# A Helical Minibinder Against a CoA-Binding Domain-Containing Protein

The starting design is a 76-residue minibinder that rests its second and third helices, and the loop between them, against a bacterial CoA-binding domain-containing protein.

Target sequence: MEQGDFENPSLSEIDAFFRGVERIAVVGLSPKAKRPSHGVARVLLSFGFEIVPVRPAVDRVLDRQAYPSLLDVPDRIDVVDVFRAAEFVPEIVDHSLAVGARGLWLQDGIVDRRSAERARDAGLFVVMDDCLARVGHRLGWGKRAD

Starting binder sequence: SRQARKDARQLRKDKRELKRLERKAKRKGLAGRRKVKQYVRYLKGGFKNAKAGAIDGPAAVKTAAALLKRLRKQLQ

Co-folded model of the target and the binder:
């Protein structure tokens, strides 16, 4: 059986899935305003999502409590949005499953097909190598916030 | 493989440790604490996922160890 093709969900499927999403954990969220993770997180806040920074050795990002690991986040996480090198993705999948996340988003340039397939086979909604902020703009989510 | 057998053995030990910590939580009246319930739930889910082959064996052992450490801290 072929294992070479990982396909992202359609824009329509993404839009439908995210209607039920409130809280997004951003793994690798940088406190530096110039970094892509910071800009994407700001856009996600503007869409009306709750954002939980997950990054070691930082107490706060975007005026929100940061946590060193997904395992330390006290509230339920709907989606894990990843800004870490592919070598860290297998562990992030394991932690995402452990905490009961429903979706996993690997941002631009982060490709680990085996881990993405494993997460999807375990029941997660998985998008790989795309930008959640850009997709959300395309889907018109900029009108969700008050 | 040899690594898979080692991982399975370690996860069985971790399962026994979880049972021991659950009894300790009950004795100390801490079983209802939100964080205790959270870590117990995560550990049980992880053991189930490992049995089903849904998670990476070495990562499963590492994740269980991290959760057990957190649970022990809650019961100090």
């Amino acid at each position: 059986m072929e294992q070479g093709d990982f396909e992202n969900p359609s824009l329509s499927e993404i839009d439908a899935f995210f209607r039920g999403v409130e809280r997004i954990a951003v793994v690798g969220l940088s406190p530096k305003a110039k970094r892509p993770s910071h800009g994407v997180a700001r856009v996600l806040l503007s869409f009306g999502f709750e954002i939980v920074p997950v990054r070691p050795a930082v107490d706060r990002v975007l005026d929100r409590q940061a946590y060193p690991s997904l395992l330390d986040v006290p509230d339920r996480i709907d989606v894990v949005d990843v800004f870490r090198a592919a070598e860290f993705v297998p562990e992030i999948v394991d932690h995402s499953l452990a905490v009961g996340a429903r979706g996993l988003w690997l941002q631009d340039g982060i490709v680990d097909r085996r881990s993405a397939e494993r997460a999807r086979d375990a029941g997660l909604f998985v998008v790989m190598d795309d930008c959640l902020a850009r997709v959300g703009h395309r889907l018109g989510w900029g009108k969700r916030a008050d | 493989s040899r690594q898979a057998r080692k991982d399975a053995r370690q996860l069985r030990k971790d399962k026994r440790e979880l049972k021991r910590l659950e009894r300790k939580a009950k004795r100390k009246g801490l079983a209802g604490r939100r964080k205790v319930k959270q870590y117990v739930r995560y550990l049980k889910g992880g053991f189930k996922n490992a049995k089903a082959g849904a998670i990476d064996g070495p990562a499963a052992v590492k994740t269980a160890a991290a959760l057990l450490k957190r649970l022990r801290k809650q019961l100090q």

All structures and binding outcomes here come from computation, not from experiment.

On binder helix 2, Arg34 forms a salt bridge with target Asp75 and a hydrogen bond to the backbone of target Pro74. Binder Gln38 bonds to the backbone of target Val73, binder Arg41 lies near the like-charged target Arg76, and binder Tyr42 rests on target Ala98 and Val99.

The binder's loop residue Ile55 and helix 3 residue Ala59 both lean on target Asp94. Further along helix 3, Lys62 pairs with target Glu91, Thr63 meets target His95, and Leu67 and Arg70 lie against target Leu71, with Arg70 also forming a salt bridge to target Asp72.

Each variant is made from, and compared with, the best design so far, called the reference. At first this is the starting design.

## The two helices and their connecting loop

Mutating binder leucine 67 to phenylalanine makes predicted binding much weaker. In the reference, this helix 3 leucine sits against target Leu71, whereas the variant has no reliable bound arrangement. Both side chains are hydrophobic, so the likely difficulty is the size and shape of the rigid ring.

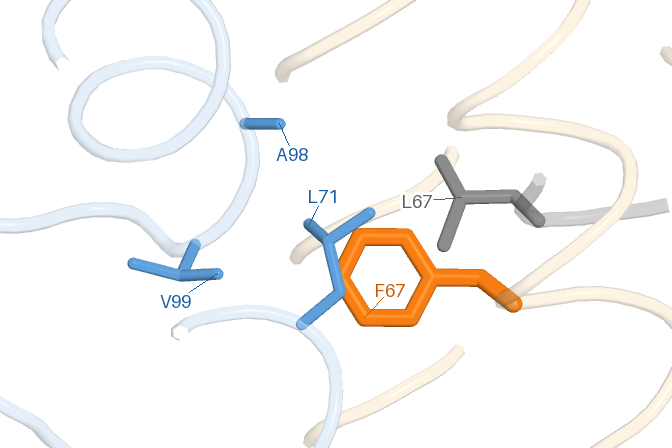
Binder leucine 67 to phenylalanine, with the old side chain in gray, the new one in orange, and target Leu71, Ala98 and Val99 in blue. Dashes in these pictures mark polar contacts in a single prediction; the text follows the consensus of the predictions, so the two can differ.

In the binder loop, alanine 54 to glutamate comes out far behind in the prediction. The alanine only grazes target Leu97, Arg118 and Ala122, and with glutamate the binder cannot be placed with confidence. Although a nearby arginine might seem to invite an acid, the site may have little room for a long, charged side chain.

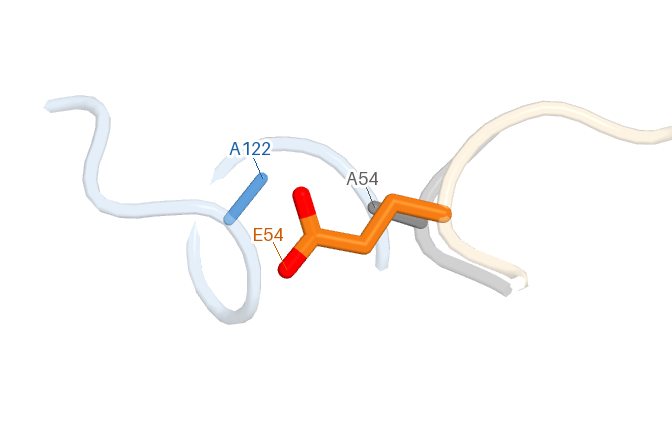
Binder alanine 54 to glutamate, beside target Ala122.

Changing arginine 70 to isoleucine on binder helix 3 is predicted to be very harmful. Arginine offers both a carbon chain for target Leu71 and a positive tip for target Asp72. Isoleucine has no charge to offer, and the uncertain placement of this variant suggests that hydrophobic character alone is insufficient.

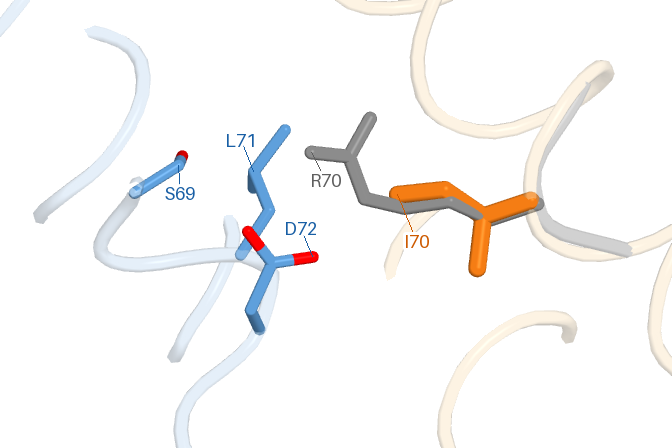
Binder arginine 70 to isoleucine, laid onto the reference pose, with target Ser69, Leu71 and Asp72.

On binder helix 2, lysine 35 to tyrosine gives much weaker predicted binding. The lysine makes only glancing contact with target Asp72, yet the tyrosine variant yields no dependable complex. Losing a positive charge near an acidic loop may matter, but the contacts do not explain so large an effect.

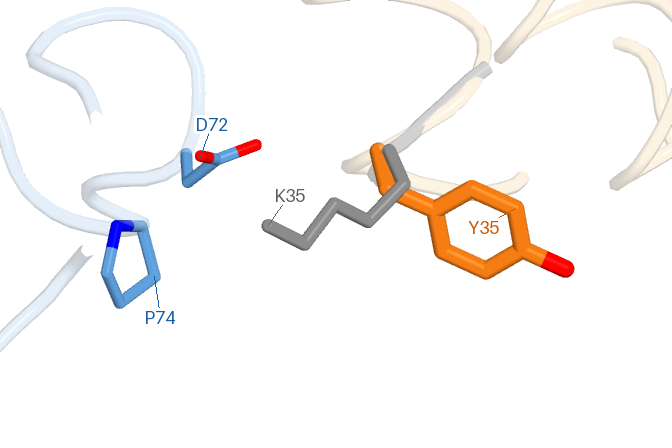
Binder lysine 35 to tyrosine, superimposed on the reference pose near target Asp72 and Pro74.

The variant with binder tyrosine 42 to arginine falls far behind in the prediction. This helix 2 tyrosine covers target Ala98 and Val99, and no convincing pose remains once it is replaced. A flexible, charged side chain is probably a poor substitute for a ring on that nonpolar patch.

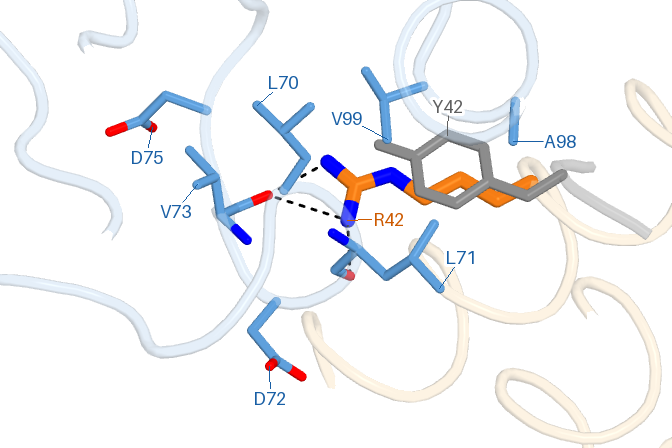
Binder tyrosine 42 to arginine, among target residues including Leu71, Val73, Ala98 and Val99.

Back in the binder loop, alanine 54 to glycine is predicted to be harmful. The methyl group that brushes target Leu97, Arg118 and Ala122 is gone, and the binder's position becomes uncertain. Glycine may also loosen the loop. Together with the glutamate variant, this suggests a preference for a small side chain over either a long one or none.

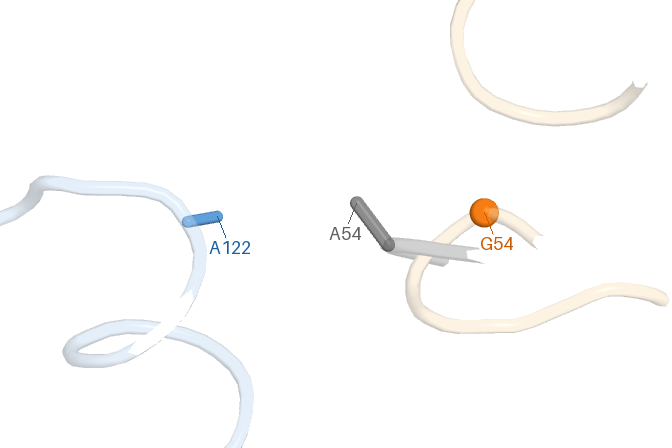
Binder alanine 54 to glycine, laid onto the reference pose beside target Ala122.

With lysine 62 to histidine on binder helix 3, predicted binding is about the same. The salt bridge to target Glu91 gives way to a hydrogen bond and packing against that same residue, apparently an even exchange. Elsewhere, binder Gln38 gains a bond to the backbone of target Leu71, and binder Tyr39 and Arg70 add contacts with target Asp72, while binder Arg34 loses its bond to target Pro74. The mutation is not carried forward.

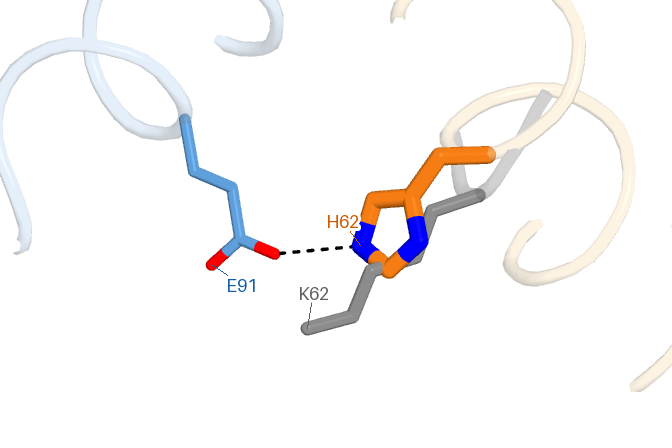
Binder lysine 62 to histidine, with target Glu91.

## Facing target Leu71 and the Asp94 to Val99 stretch

Mutating binder tyrosine 42 to valine weakens predicted binding. Valine is nonpolar, as suits target Ala98 and Val99, but the variant finds no well-defined pose. It is probably too short to cover the surface that the tyrosine ring reaches, although the penalty is smaller than with arginine.

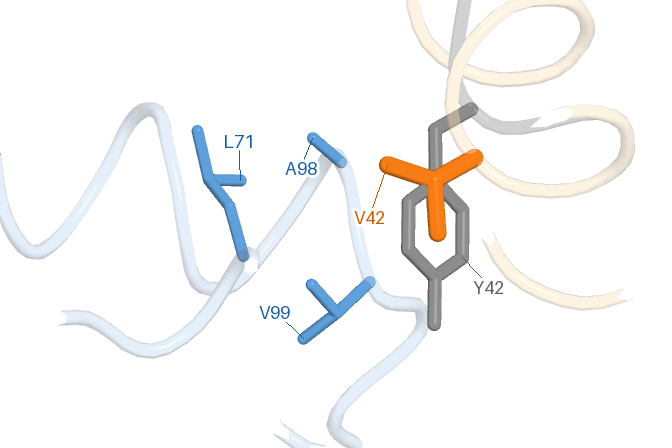
Binder tyrosine 42 to valine, with target Leu71, Ala98 and Val99.

Binder arginine 70 to asparagine comes out far behind in the prediction. The reference's contacts with target Leu71 and Asp72 give way to a complex that cannot be modelled reliably. Asparagine is polar but, like isoleucine, short and uncharged, which points to reach and charge as the useful properties of arginine.

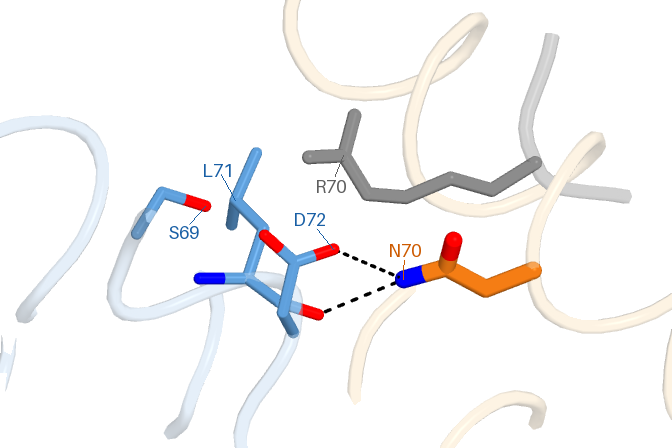
Binder arginine 70 to asparagine, near target Ser69, Leu71 and Asp72.

Changing tyrosine 39 to isoleucine on binder helix 2 is predicted to be very harmful. The tyrosine only skims target Leu71, so its contacts do little to explain why the variant lacks a trustworthy pose. The ring might support the binder's own helix packing, but that is conjecture.

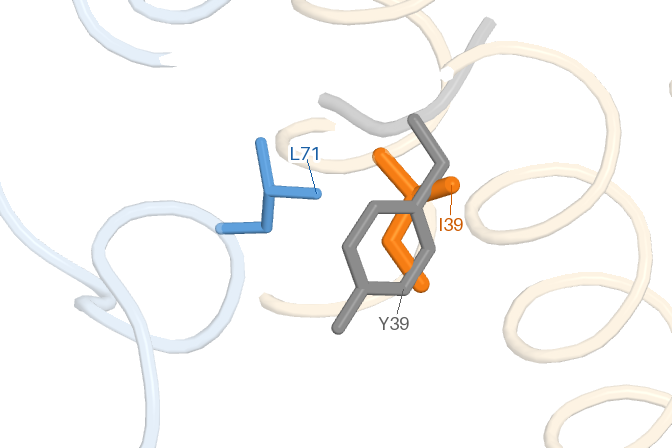
Binder tyrosine 39 to isoleucine, beside target Leu71.

For binder tyrosine 42 to lysine, predicted binding is much weaker. The ring over target Ala98 and Val99 is again removed, and the binder again has no settled placement. Both positive replacements fare worse than valine, consistent with a site that favors nonpolar bulk and tolerates a positive charge poorly.

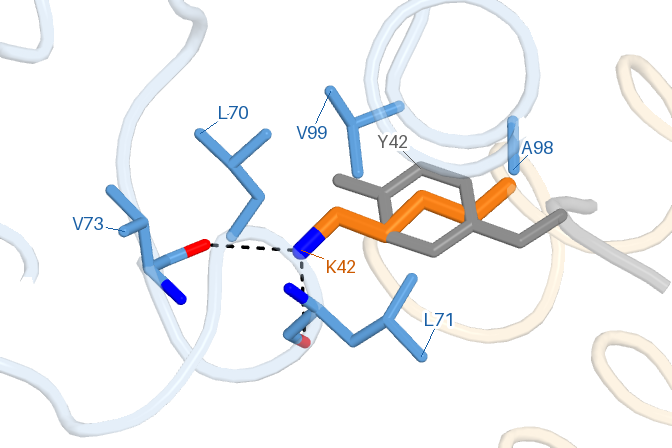
Binder tyrosine 42 to lysine, with target Leu70, Leu71, Val73, Ala98 and Val99.

The binder loop mutation isoleucine 55 to lysine comes out behind in the prediction. Isoleucine rests against target Asp94, and although lysine could in principle pair with that acid, no reliable complex emerges. The branched side chain may supply a fit that lysine cannot, and nearby target arginines may disfavor another positive charge.

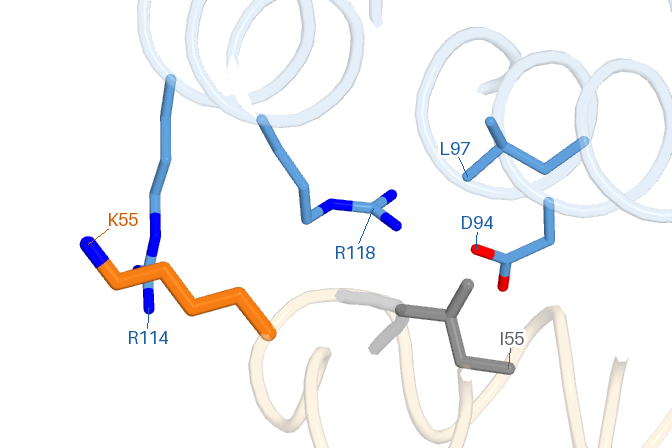
Binder isoleucine 55 to lysine, laid onto the reference pose, with target Asp94, Leu97, Arg114 and Arg118.

On binder helix 2, glycine 45 to asparagine is predicted to be helpful. Glycine has no lasting contact with the target, whereas asparagine lies against target Ala98 and hydrogen-bonds to its backbone. The amide appears to span a gap and find a polar partner across it. Binder Gln38 also gains a bond to the backbone of target Leu71, and binder Ala54 settles against target Ala122. This variant becomes the reference.

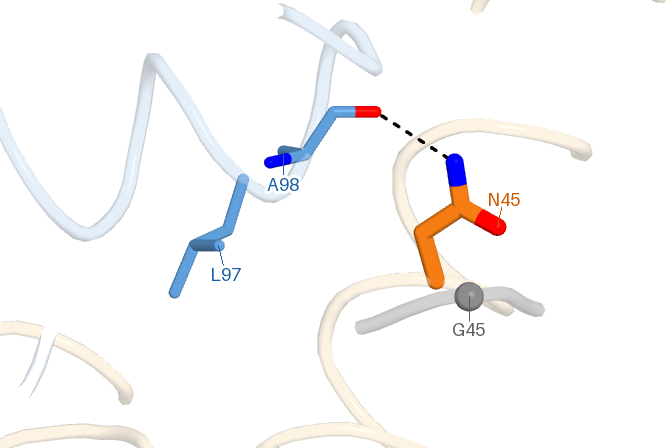
Binder glycine 45 to asparagine, with target Leu97 and Ala98.

## Along binder helix 3

With Asn45 in place, binder alanine 66 to methionine makes predicted binding much weaker. Methionine, like alanine, makes only marginal contact with target Leu71. Meanwhile binder Ala54 parts from target Ala122, and binder Thr63 from target His95. The added bulk may shift the binder without providing useful packing of its own.

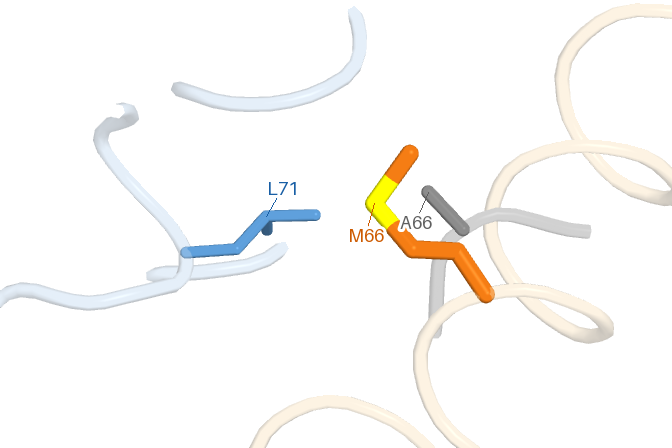
Binder alanine 66 to methionine, beside target Leu71.

The variant carrying binder arginine 70 to histidine falls behind in the prediction. Histidine hydrogen-bonds to target Asp72, but the salt bridge and the packing on target Leu71 are lost. Binder Tyr42 gains a bond to the backbone of target Val73, while binder Gln38, Ala54 and Thr63 lose contacts with target Leu71, Ala122 and His95, respectively. Histidine seems to do only part of arginine's job.

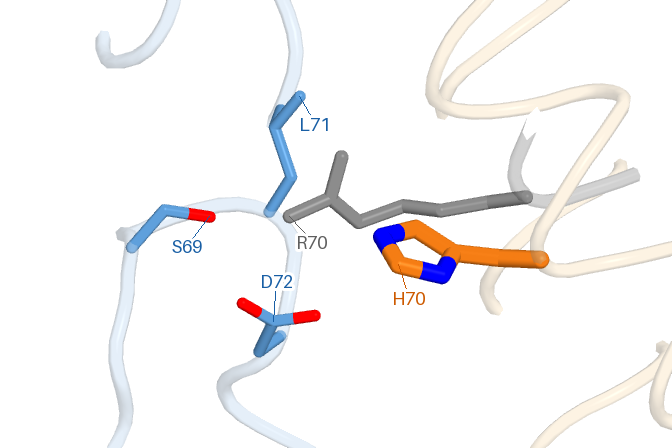
Binder arginine 70 to histidine, with target Ser69, Leu71 and Asp72.

Mutating binder alanine 60 to tyrosine is predicted to be harmful. In both the reference and the variant, this position bonds to target Asp94 through its own backbone, so the ring adds no new contact. Binder Ile55, however, loses its packing against Asp94, suggesting that the large side chain disturbs the neighboring loop.

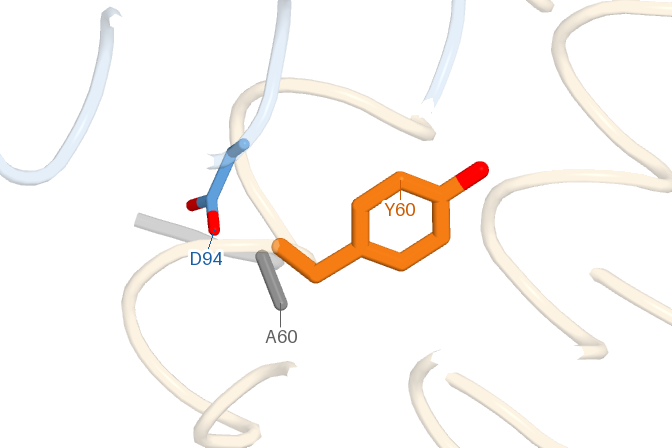
Binder alanine 60 to tyrosine, beside target Asp94.

## The target's Pro74 loop and Glu91 helix

On binder helix 2, glutamine 38 to serine comes out far ahead in the prediction. Glutamine bonds to the backbone of target Leu71, whereas serine nestles against target Pro74. Binder Arg34 now packs on that proline too, binder Arg41 bonds to its backbone, and binder Tyr39 bonds to target Asp72. In exchange, binder Ala54 loses contacts with target Arg118 and Ala122, and binder Thr63 with target His95. The shorter side chain plausibly lets helix 2 sit closer to the target loop. The reference now carries Ser38 and Asn45.

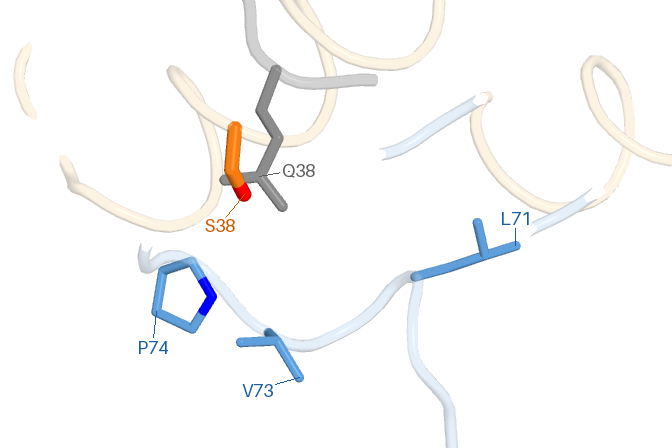
Binder glutamine 38 to serine, with target Leu71, Val73 and Pro74.

Changing lysine 62 to asparagine on binder helix 3 leaves predicted binding much weaker. The salt bridge to target Glu91 disappears, and asparagine finds no steady partner. Histidine, tolerated in an earlier reference, still reaches Glu91, so keeping that contact may matter more than having a full positive charge.

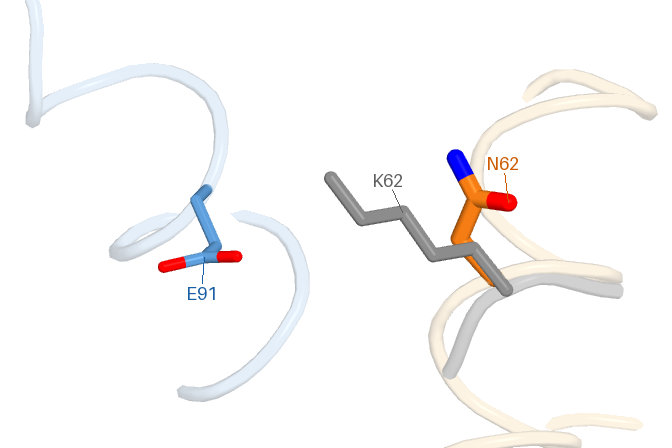
Binder lysine 62 to asparagine, with target Glu91.

With glycine 46 to valine on binder helix 2, predicted binding is stronger. Where glycine makes no consistent contact, valine presses on target Ala98, probably filling a space over its methyl group. Binder Ser38 gains a bond to the backbone of target Pro74, while binder Arg41 loses its own and packs on target Arg76. Binder Asn49 trades a bond to the backbone of target Leu97 for packing on that residue, and binder Tyr39 loses its bond to target Asp72. The valine is kept.

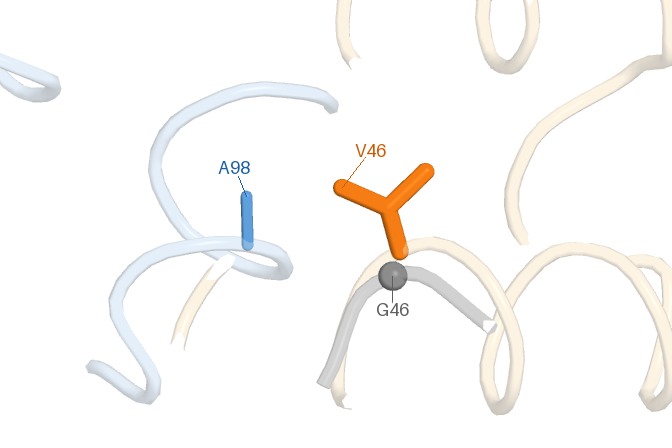
Binder glycine 46 to valine, beside target Ala98.

## The interface as a whole

The best design of the series combines glutamine 38 to serine, glycine 45 to asparagine and glycine 46 to valine. Its predicted binding is much stronger than that of the starting design, and its interface is modelled with confidence.

Final binder sequence: SRQARKDARQLRKDKRELKRLERKAKRKGLAGRRKVKSYVRYLKNVFKNAKAGAIDGPAAVKTAAALLKRLRKQLQ

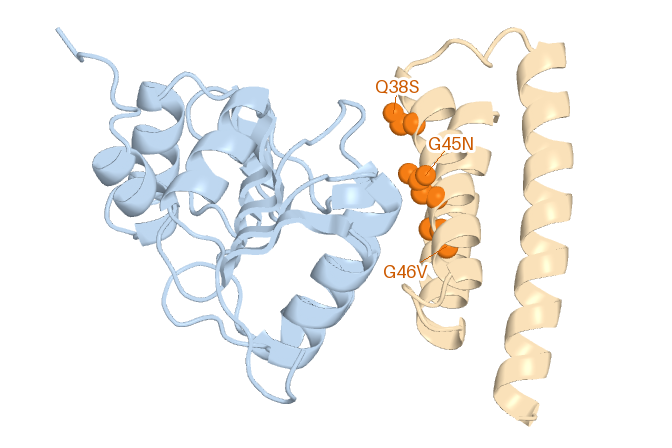
The whole final complex, with the target in pale blue, the binder in pale orange, and the side chains that differ from the start as orange spheres.

The predictions favor a binder that covers the target's nonpolar patch at Leu97, Ala98 and Val99. On binder helix 2, this means a large aromatic side chain at Tyr42, a compact hydrophobic one at Val46, and an amide at Asn45 that can reach the target backbone, with Asn49 packing alongside. At binder position 38, a small polar serine suits the target's Pro74 loop much better than glutamine.

Around this patch, they favor side chains that reach the target's acids: binder Arg34 to target Asp75, binder Arg70 to target Asp72, and lysine or histidine at binder position 62 to target Glu91. Binder Leu67, joined by Thr63 in the final design, covers target Leu71. In the binder loop, they favor a small alanine at 54, whose backbone bonds to target Arg118 in the final complex, and a branched hydrophobic Ile55 against target Asp94 and Leu97.

On the binder, the predictions argue against added bulk at positions 54, 60, 66 and 67, glycine at 54, positive charge at 42 or 55, and short side chains at 42, 62 or 70. They also favor keeping Lys35 and Tyr39, a reminder that a residue with little visible contact is not necessarily free to change.